The target is the head-closure protein from Bradyrhizobium, or possibly one domain of it, and the binder is an antibody Fv made of a heavy chain (H:) and a light chain (L:).

Target sequence: MAINLDVLLQSPIFDFWAVDCTFVPLKSQPSASSYPGRGILNTYSTDVTALDGSLYSDQRTILDIRESEFAVLPMQNDHVIIPVDCNNVPKGEYQIVDAVSDGGGQTMLTIRKYETVI
Starting design: VH: EVQLVESGGGLVQPGGSLRLSCAASGFTLSNYAMSWVRQAPGKGLEWVSVIQDDGNTDYADSVKGRFTISRHNSKNTLYLQMNSLRAEDTAVYYCARTSPRGFVWGQGTTVTVSS VL: DIVMTQSPSFLSASVGDRVTITCRASQGNPHDLAWYQQKPGKAPKLLIYAGKYLLSGVPSRFSGSGSGTEFTLTISSLQPEDFATYYCQQRQGGYRWTFGQGTKLEIK

The two are predicted to dock like this:
């Protein structure tokens, strides 16, 4: 039995896990105002092999968004403001460093902390 | 330990020129948008100019054509070249690391334009 | 450009009072609004960003709210250290900003 990923990301599951945030469309819409949005925050670890054969852990913060909720999709170098600590992701301003669509209505935004204030 | 230290303020006659400097520490200045904001004596804050991380600049209409924002990346220093100064340019000038969330401010340097 | 108008320009209040400062923008943009506190001889200090979020380390007696073109900063119970001038700030898309004219809050 194959389950469509879009069905799993439909309103009840997405609504439960999504966190509210503010999207700052610096690249995608350079003259536009910031706007409210939401996504599912997760942190992932991947092992990276260095040239000497050693391993180290590379941490990634992913904000998963439903494409249908956006008139213009967020893209690399847009910012996102996360208003509260959530899922081991500290609140603050983040830069989108990568945006990858799954082809099924979801985009994975890789984000990194953008330090702006102390 | 983000710090911004402005310098280069002083007394100058109308029509004169002055260059302000802002030394940054605790971060790489060229990775961020940086602004100048000024405050005339007893008055409110006025945004003056920005230089973005990609090098693009913008100016408030009140200073456009007279002021030039720039930076020196290896010195980690922001500059404001002020030409054709007028009495209304008298203010404390703040350097700020600039983002959509908000500004991180220096302590300011005072410019007085007077005969 | 967005025009930001603060009211009142001047406010006299006592320790323990609840005060509200209003900022009106010519165009609505609550998600690009910030509030700053400035004491004499000092640089401004960020209190609230994106209209309602408190910066870490700012006392919980400060709060921000608003929608459309009207935004408020509320101090629920004034403390002696809260007497200062307060500014709203609006990002005008991209990398342009404008400030309100300020509200001076003085001890009665």
């Amino acid at each position: 039995m194959a389950i469509n990923l879009d069905v799993l990301l439909q309103s009840p599951i997405f609504d439960f896990w999504a966190v509210d945030c503010t999207f700052v469309p610096l690249k995608s819409q350079p003259s536009a105002s910031s706007y409210p949005g939401r996504g599912i925050l997760n942190t992932y670890s991947t092992d990276v092999t260095a040239l000497d054969g050693s391993l180290y852990s590379d941490q990634r913060t992913i904000l998963d968004i439903r494409e249908s909720e956006f008139a213009v999709l967020p893209m690399q170098n847009d910012h996102v403001i996360i208003p509260v600590d959530c899922n081991n992701v500290p609140k603050g301003e983040y830069q989108i460093v990568d945006a990858v669509s799954d082809g099924g209505g979801q985009t994975m935004l890789t984000i990194r902390k953008y330090e702006t204030v102390i | 330990e983000v710090q911004l230290v402005e310098s280069g303020g002083g007394l100058v006659q109308p029509g004169g020129s002055l260059r302000l400097s802002c030394a940054a520490s605790g971060f790489t200045l060229s990775n961020y948008a940086m602004s100048w904001v000024r405050q005339a004596p007893g008055k409110g804050l006025e945004w003056v100019s920005v230089i973005q991380d990609d090098g693009n600049t913008d100016y408030a209409d009140s200073v456009k054509g007279r002021f030039t924002i720039s930076r020196h990346n290896s010195k980690n220093t922001l500059y404001l070249q002020m030409n054709s100064l007028r009495a209304e340019d008298t203010a404390v000038y703040y350097c700020a690391r600039t983002s959509p969330r908000g500004f991180v401010w220096g302590q300011g340097t005072t410019v007085t334009v007077s005969s | 450009d967005i025009v930001m108008t603060q009211s009142p320009s001047f406010l006299s209040a006592s320790v323990g009072d609840r005060v509200t400062i209003t900022c009106r923008a010519s165009q609505g943009n609550p998600h690009d609004l910030a509030w700053y506190q400035q004491k004499p001889g000092k640089a401004p200090k960020l209190l609230i960003y994106a209209g309602k979020y408190l910066l870490s380390g700012v006392p919980s007696r400060f709060s921000g709210s608003g929608s459309g073109t009207e935004f408020t900063l509320t101090i629920s119970s004034l403390q002696p250290e809260d007497f200062a001038t307060y500014y709203c700030q609006q990002r005008q898309g991209g990398y342009r900003w404008t400030f309100g004219q300020g509200t001076k809050l003085e001890i009665k």

Everything below, structures and outcomes alike, is computed: the verdicts are a model's estimates of binding, read from how it scores each interface, and nothing here has been measured. Residues are numbered sequentially along each chain.

What happens when L:N29, in CDR-L1, becomes aspartate (N29D)?

Prediction: the variant is expected to be a much weaker binder than the reference, which at this point is the starting design. L:N29 hydrogen-bonds to the target's S33 and packs against it. With aspartate there, the model no longer settles on a placement it trusts. The two side chains are almost the same size, so the likelier problem is the swap of a neutral amide for a negative charge. The reference keeps N29.

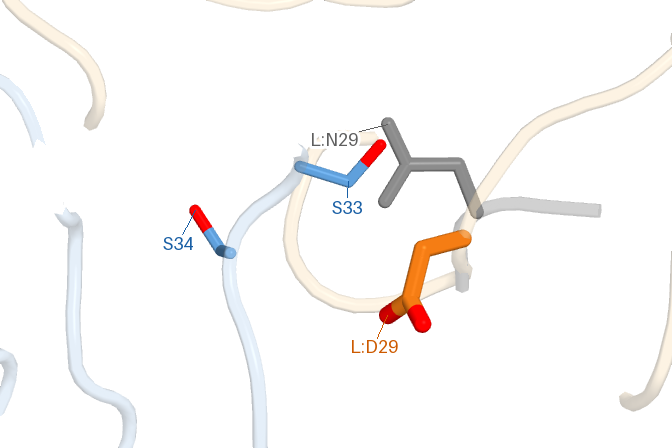
L:N29D beside target residues S33 and S34, with the old side chain in gray, the new one in orange and the target in blue. Only one of the repeated predictions is pictured each time, with dashes for its possible hydrogen bonds; the description keeps to bonds found in a majority of the models.

Can L:H31, also in CDR-L1, be traded for threonine (H31T)?

Prediction: a much weaker binder is expected. In the reference, H31 lies against three target residues in a row, S34, Y35 and P36. The variant has no reliable pose, so there are no new contacts to compare. Threonine is smaller and has no aromatic ring, so it probably cannot cover the same surface. H31 stays.

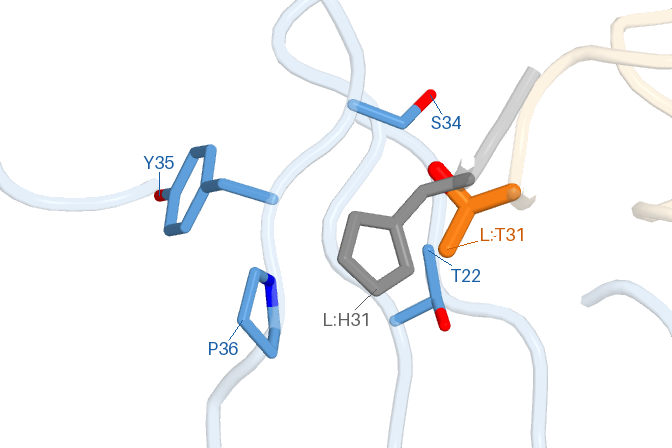
L:H31T, drawn with target residues T22, S34, Y35 and P36.

Does L:Y53, in CDR-L2, need its bulk, or will serine do (Y53S)?

Prediction: this variant, too, is expected to bind much more weakly than the reference. Y53 packs on the target's P83, a pairing of aromatic ring and proline that is common in protein interfaces. Serine is small and polar and has no ring to offer, which plausibly explains the loss, although the model gives no dependable picture of the new interface. The substitution is dropped.

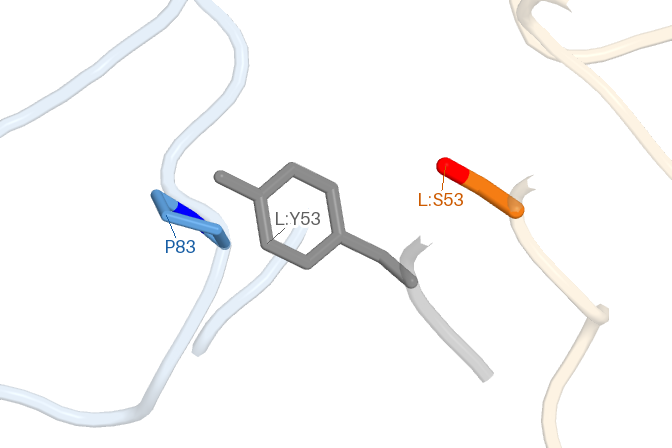
L:Y53S next to target residue P83.

What if L:G94, in CDR-L3, gains a charged side chain (G94D)?

Prediction: the variant is expected to be a weaker binder, though the drop is smaller than in the variants above. G94 meets the target through its backbone alone, in a backbone-to-backbone hydrogen bond with P30. Aspartate could in principle make the same bond, but it also brings bulk and charge to a spot that had neither, and that may be what the interface resists. No trustworthy pose comes back to confirm it. G94 is retained.

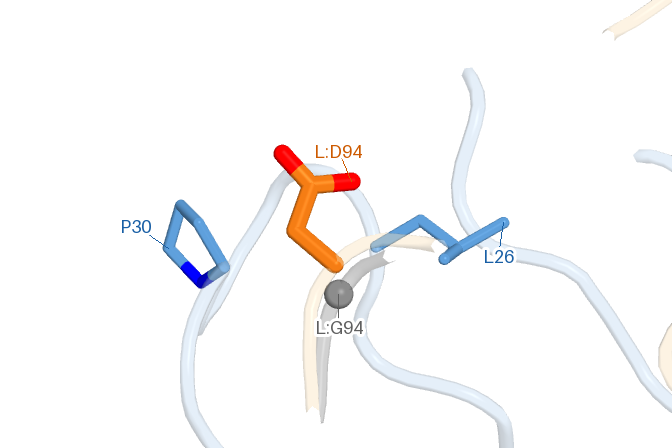
L:G94D laid onto the earlier design's pose, with target residues L26 and P30.

Would a purely aliphatic side chain serve at L:Y95, in CDR-L3 (Y95I)?

Prediction: much weaker binding is expected. Y95 packs on the target's L26, and isoleucine might look like a natural partner for leucine. Yet the model finds no convincing placement for the variant. Isoleucine is greasy enough but smaller, and it lacks both the ring and the hydroxyl, so hydrophobicity alone is probably not what this position supplies. The reference is unchanged.

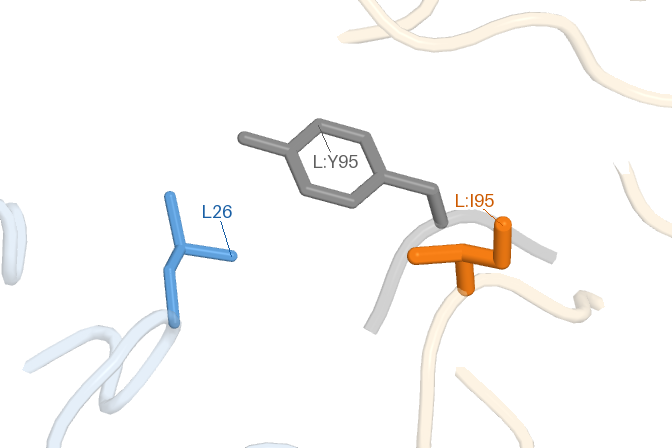
L:Y95I beside target residue L26.

What do two light-chain substitutions do together, L55F in CDR-L2 and G93D in CDR-L3 (L:L55F/G93D)?

Prediction: the pair is expected to make a much weaker binder. In the reference, L55 packs on the target's V117, while G93 makes only slight contact with P30, S31 and A32. Neither new residue can be placed with confidence. Phenylalanine is bulkier than leucine, and aspartate puts a charge where there was no side chain; either could be at fault, and this test cannot say which. Both substitutions are set aside.

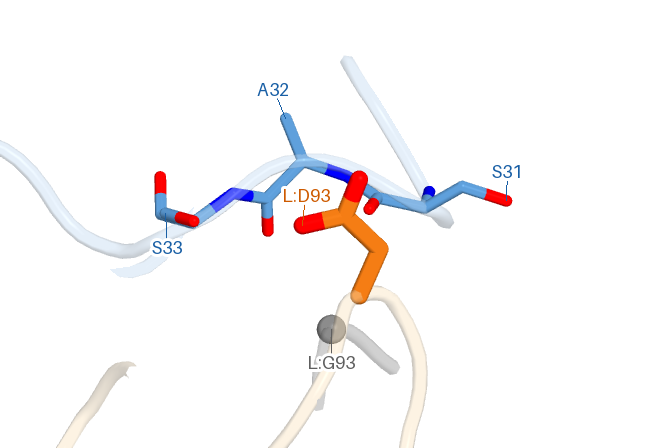
L:G93D laid onto the earlier design's pose, near target residues S31, A32 and S33.

Back at L:Y53, what if the ring stays and only the hydroxyl goes (Y53F)?

Prediction: the variant is expected to be a weaker binder than the reference, but not as weak as the serine version. That ordering fits the idea that an aromatic ring is part of what P83 favors. The hydroxyl is harder to account for: Y53 is seen only packing on P83, with no hydrogen bond listed, so the contacts do not explain why losing it should cost anything. Tyrosine remains.

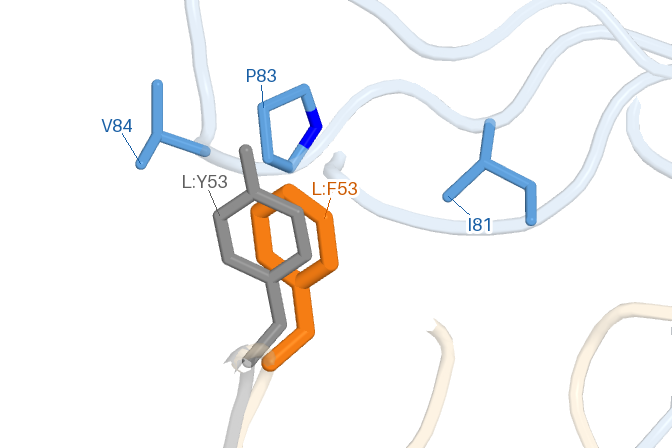
L:Y53F laid onto the earlier design's pose, with target residues I81, P83 and V84.

Now the heavy chain: what if H:R101, in CDR-H3, gives up its charge for isoleucine (R101I)?

Prediction: this variant is expected to be a stronger binder. R101 packs on the target's E93 and makes a backbone hydrogen bond to it. The new I101 still packs on E93 and adds I81, though the backbone bond is no longer seen. Elsewhere, L:L55 now packs on I118 while H:V2 lets go of it. Matching a hydrophobic side chain to I81 is the simplest reading of the gain, and it seems to outweigh losing a positive charge near an acidic residue. R101I is carried forward, and the variant becomes the new reference.

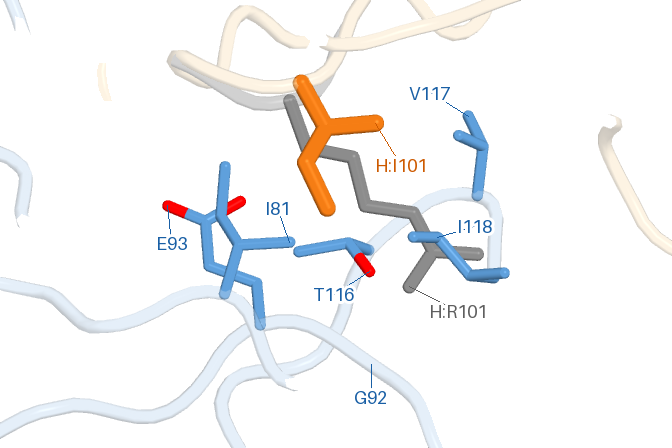
H:R101I among target residues I81, G92, E93, T116, V117 and I118.

Does it matter which positive side chain sits at H:97, in CDR-H3 (R97K)?

Prediction: the lysine variant is expected to be a stronger binder than the reference. In the starting design R97 hydrogen-bonded to the backbone of the target's E115, but in the current reference it only grazes E115, T116 and V117. K97 has that hydrogen bond. The charge is the same in both, so the restored bond is the clearest difference, and probably part of the reason. R97K joins R101I in the reference.

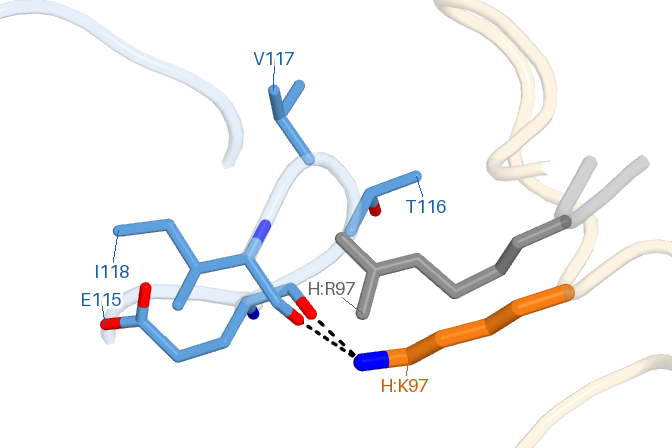
H:R97K with target residues E115, T116, V117 and I118.

What if L:G94 takes a large aromatic side chain instead of a charged one (G94F)?

Prediction: a much weaker binder is expected, and the contacts do not show why. F94 keeps the backbone-to-backbone hydrogen bond with P30 and packs on the target's L26, K27 and P30. A salt bridge even appears between H:D54 and the target's K27. On paper, that is a richer interface. With aspartate also predicted to do worse here, the common thread may be that any side chain at this glycine carries a cost the contact list does not capture. G94 stays.

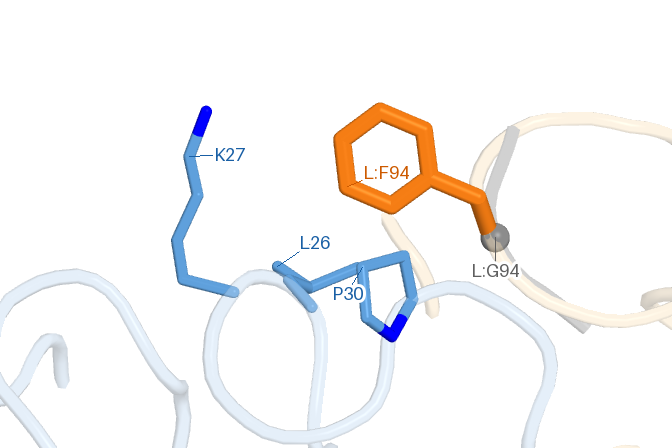
L:G94F with target residues L26, K27 and P30.

How much does the small hydroxyl of H:S99, in CDR-H3, contribute (S99G)?

Prediction: the variant is expected to bind more weakly. In the reference, S99 hydrogen-bonds to E93 and T116 and packs on Y114 and T116. Glycine has no side chain with which to do any of this, and only a light touch on T116 is left. Next door, H:P100 gains packing on E93 but loses it on L26. The lost polar contacts are the likeliest cause, and the serine is kept.

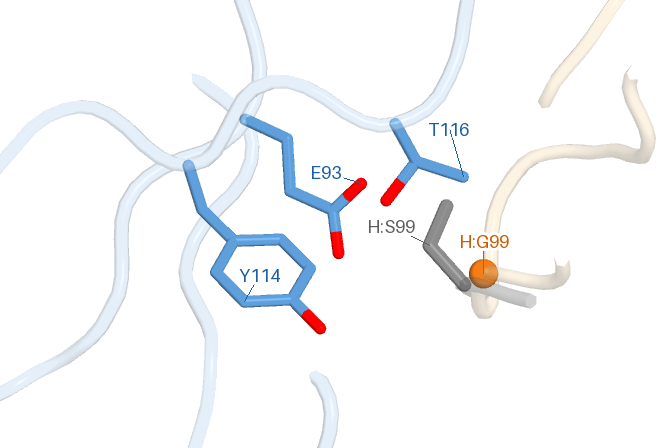
H:S99G near target residues E93, Y114 and T116.

What do two heavy-chain substitutions do together, N31D in CDR-H1 and P100F in CDR-H3 (H:N31D/P100F)?

Prediction: together they are expected to make a stronger binder than the reference. Residue 31 brushes Y114 both before and after, so its contacts barely change. Position 100 changes far more: P100 packs on the target's V24 and L26, while F100 packs on those two plus H79 and E93, and adds a backbone hydrogen bond to E93. Around it, I101 reaches G92 and makes a backbone hydrogen bond to E93, and L:S56 hydrogen-bonds to K91, while H:V104 drops its packing on V117. The larger aromatic surface of phenylalanine suits this mostly hydrophobic patch, but the two substitutions were never tested apart, so the credit remains shared. Both enter the reference.

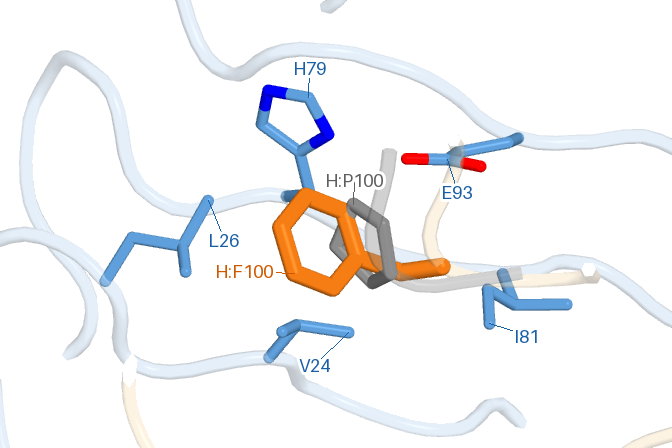
H:P100F with target residues V24, L26, H79, I81 and E93.

Can H:T98, in CDR-H3, be trimmed to alanine (T98A)?

Prediction: much weaker binding is expected. This is surprising from the contacts alone, since T98 does no more than skim the target's Y114, and the variant yields no pose worth trusting. Its value may lie within the loop itself rather than in touching the target, but the contacts cannot show that. Threonine stays.

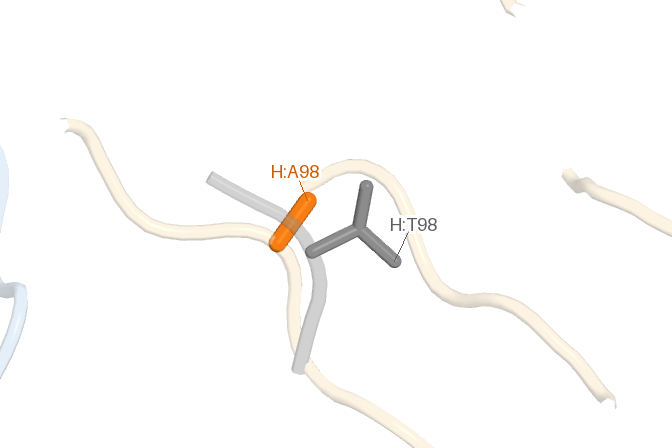
H:T98A laid onto the earlier design's pose, where no target residue is close enough to be drawn.

If alanine is too small, does a larger hydrophobic side chain suit H:98 better (T98I)?

Prediction: no, this variant is also expected to be a much weaker binder, again without a believable pose. Alanine is smaller than threonine and isoleucine is larger, so size alone does not explain both results. What the two share is the loss of the hydroxyl, which hints that a polar side chain matters here. The reference keeps T98.

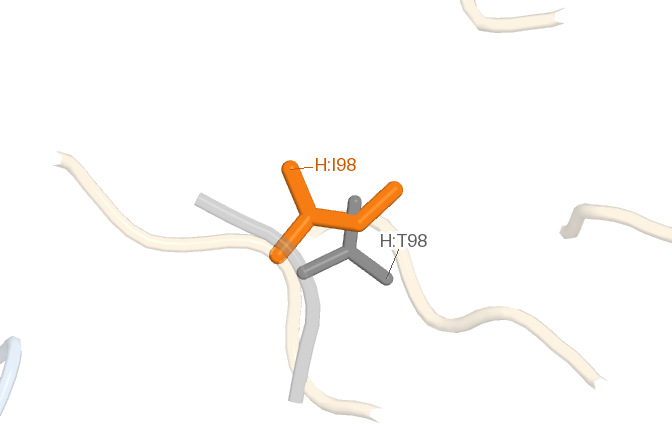
H:T98I laid onto the earlier design's pose, where no target residue is close enough to be drawn.

What do two light-chain substitutions do together, D32S in CDR-L1 and Y53R in CDR-L2 (L:D32S/Y53R)?

Prediction: the double variant is expected to be a much weaker binder. D32 hydrogen-bonds to the target's S34, both to its side chain and to its backbone, and packs on it; S32 hardly meets it. R53, by contrast, still packs on P83 as Y53 did. The surroundings shift as well: L:N29 loses its hydrogen bond to S33, L:Y49 its packing on I81, and L:R91 its bond to S34, while L:R91 gains one to the backbone of A32 and L:G28 a backbone bond to S33. The lost D32 contacts are a plausible cause, but the arginine cannot be cleared, because the two changes came together. The reference stands.

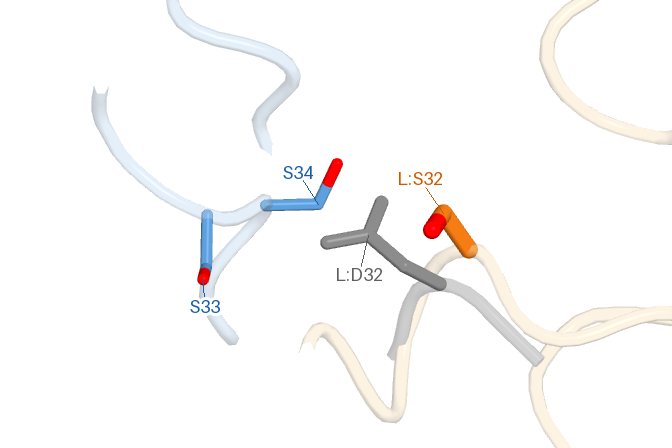
L:D32S with target residues S33 and S34.

The best design overall is therefore the starting antibody with four heavy-chain substitutions, N31D, R97K, P100F and R101I. It is expected to be a much stronger binder than the starting design.

Final design: VH: EVQLVESGGGLVQPGGSLRLSCAASGFTLSDYAMSWVRQAPGKGLEWVSVIQDDGNTDYADSVKGRFTISRHNSKNTLYLQMNSLRAEDTAVYYCAKTSFIGFVWGQGTTVTVSS VL: DIVMTQSPSFLSASVGDRVTITCRASQGNPHDLAWYQQKPGKAPKLLIYAGKYLLSGVPSRFSGSGSGTEFTLTISSLQPEDFATYYCQQRQGGYRWTFGQGTKLEIK

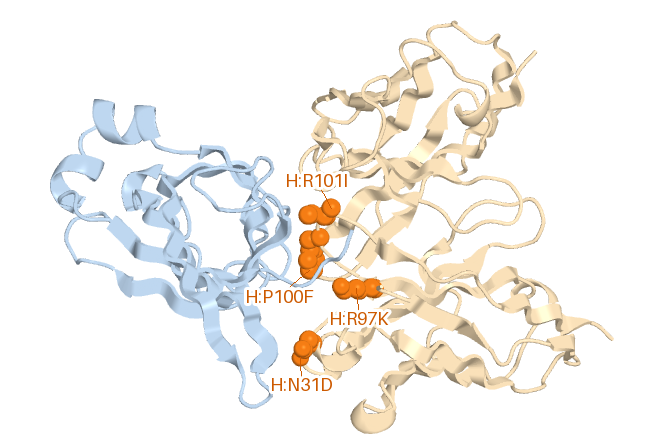
The whole final complex, with the target in pale blue, the binder in pale orange and the side chains that differ from the start as orange spheres.

So what does this target want from a binder? The predictions favor a division of labor. The heavy chain's CDR-H3 covers a largely hydrophobic patch with acidic E93 at its edge. Position 101 favors an aliphatic side chain that can pack on I81, and position 100 appears to favor a large aromatic one over V24, L26 and H79, though that result came paired with N31D. Position 97 favors lysine, bonded to the backbone of E115. T98 is best left alone, since both nonpolar replacements are predicted to fail badly. S99 earned its place in the reference where it was tested, but its contacts are absent from the final interface, so that lesson is less secure.

The light chain holds the polar S33 and S34 stretch and its neighbors. Here the predictions favor N29 as a neutral amide, H31 as an aromatic ring over S34, Y35 and P36, and probably D32 as a hydrogen-bonding acid. Tyrosine is favored at 53, against P83, and at 95, against L26; phenylalanine at 53 and isoleucine at 95 both look worse. G94 should remain glycine, as both a charged and an aromatic side chain are predicted to hurt. L55 and G93 are better left as they are until they are tested separately.

What to avoid, then, is adding charge at L:29 or any side chain at L:94, shrinking the rings that cover P83, L26 and the Y35 and P36 stretch, and judging a substitution by its contacts alone: L:G94F gains contacts and is still expected to bind much more weakly.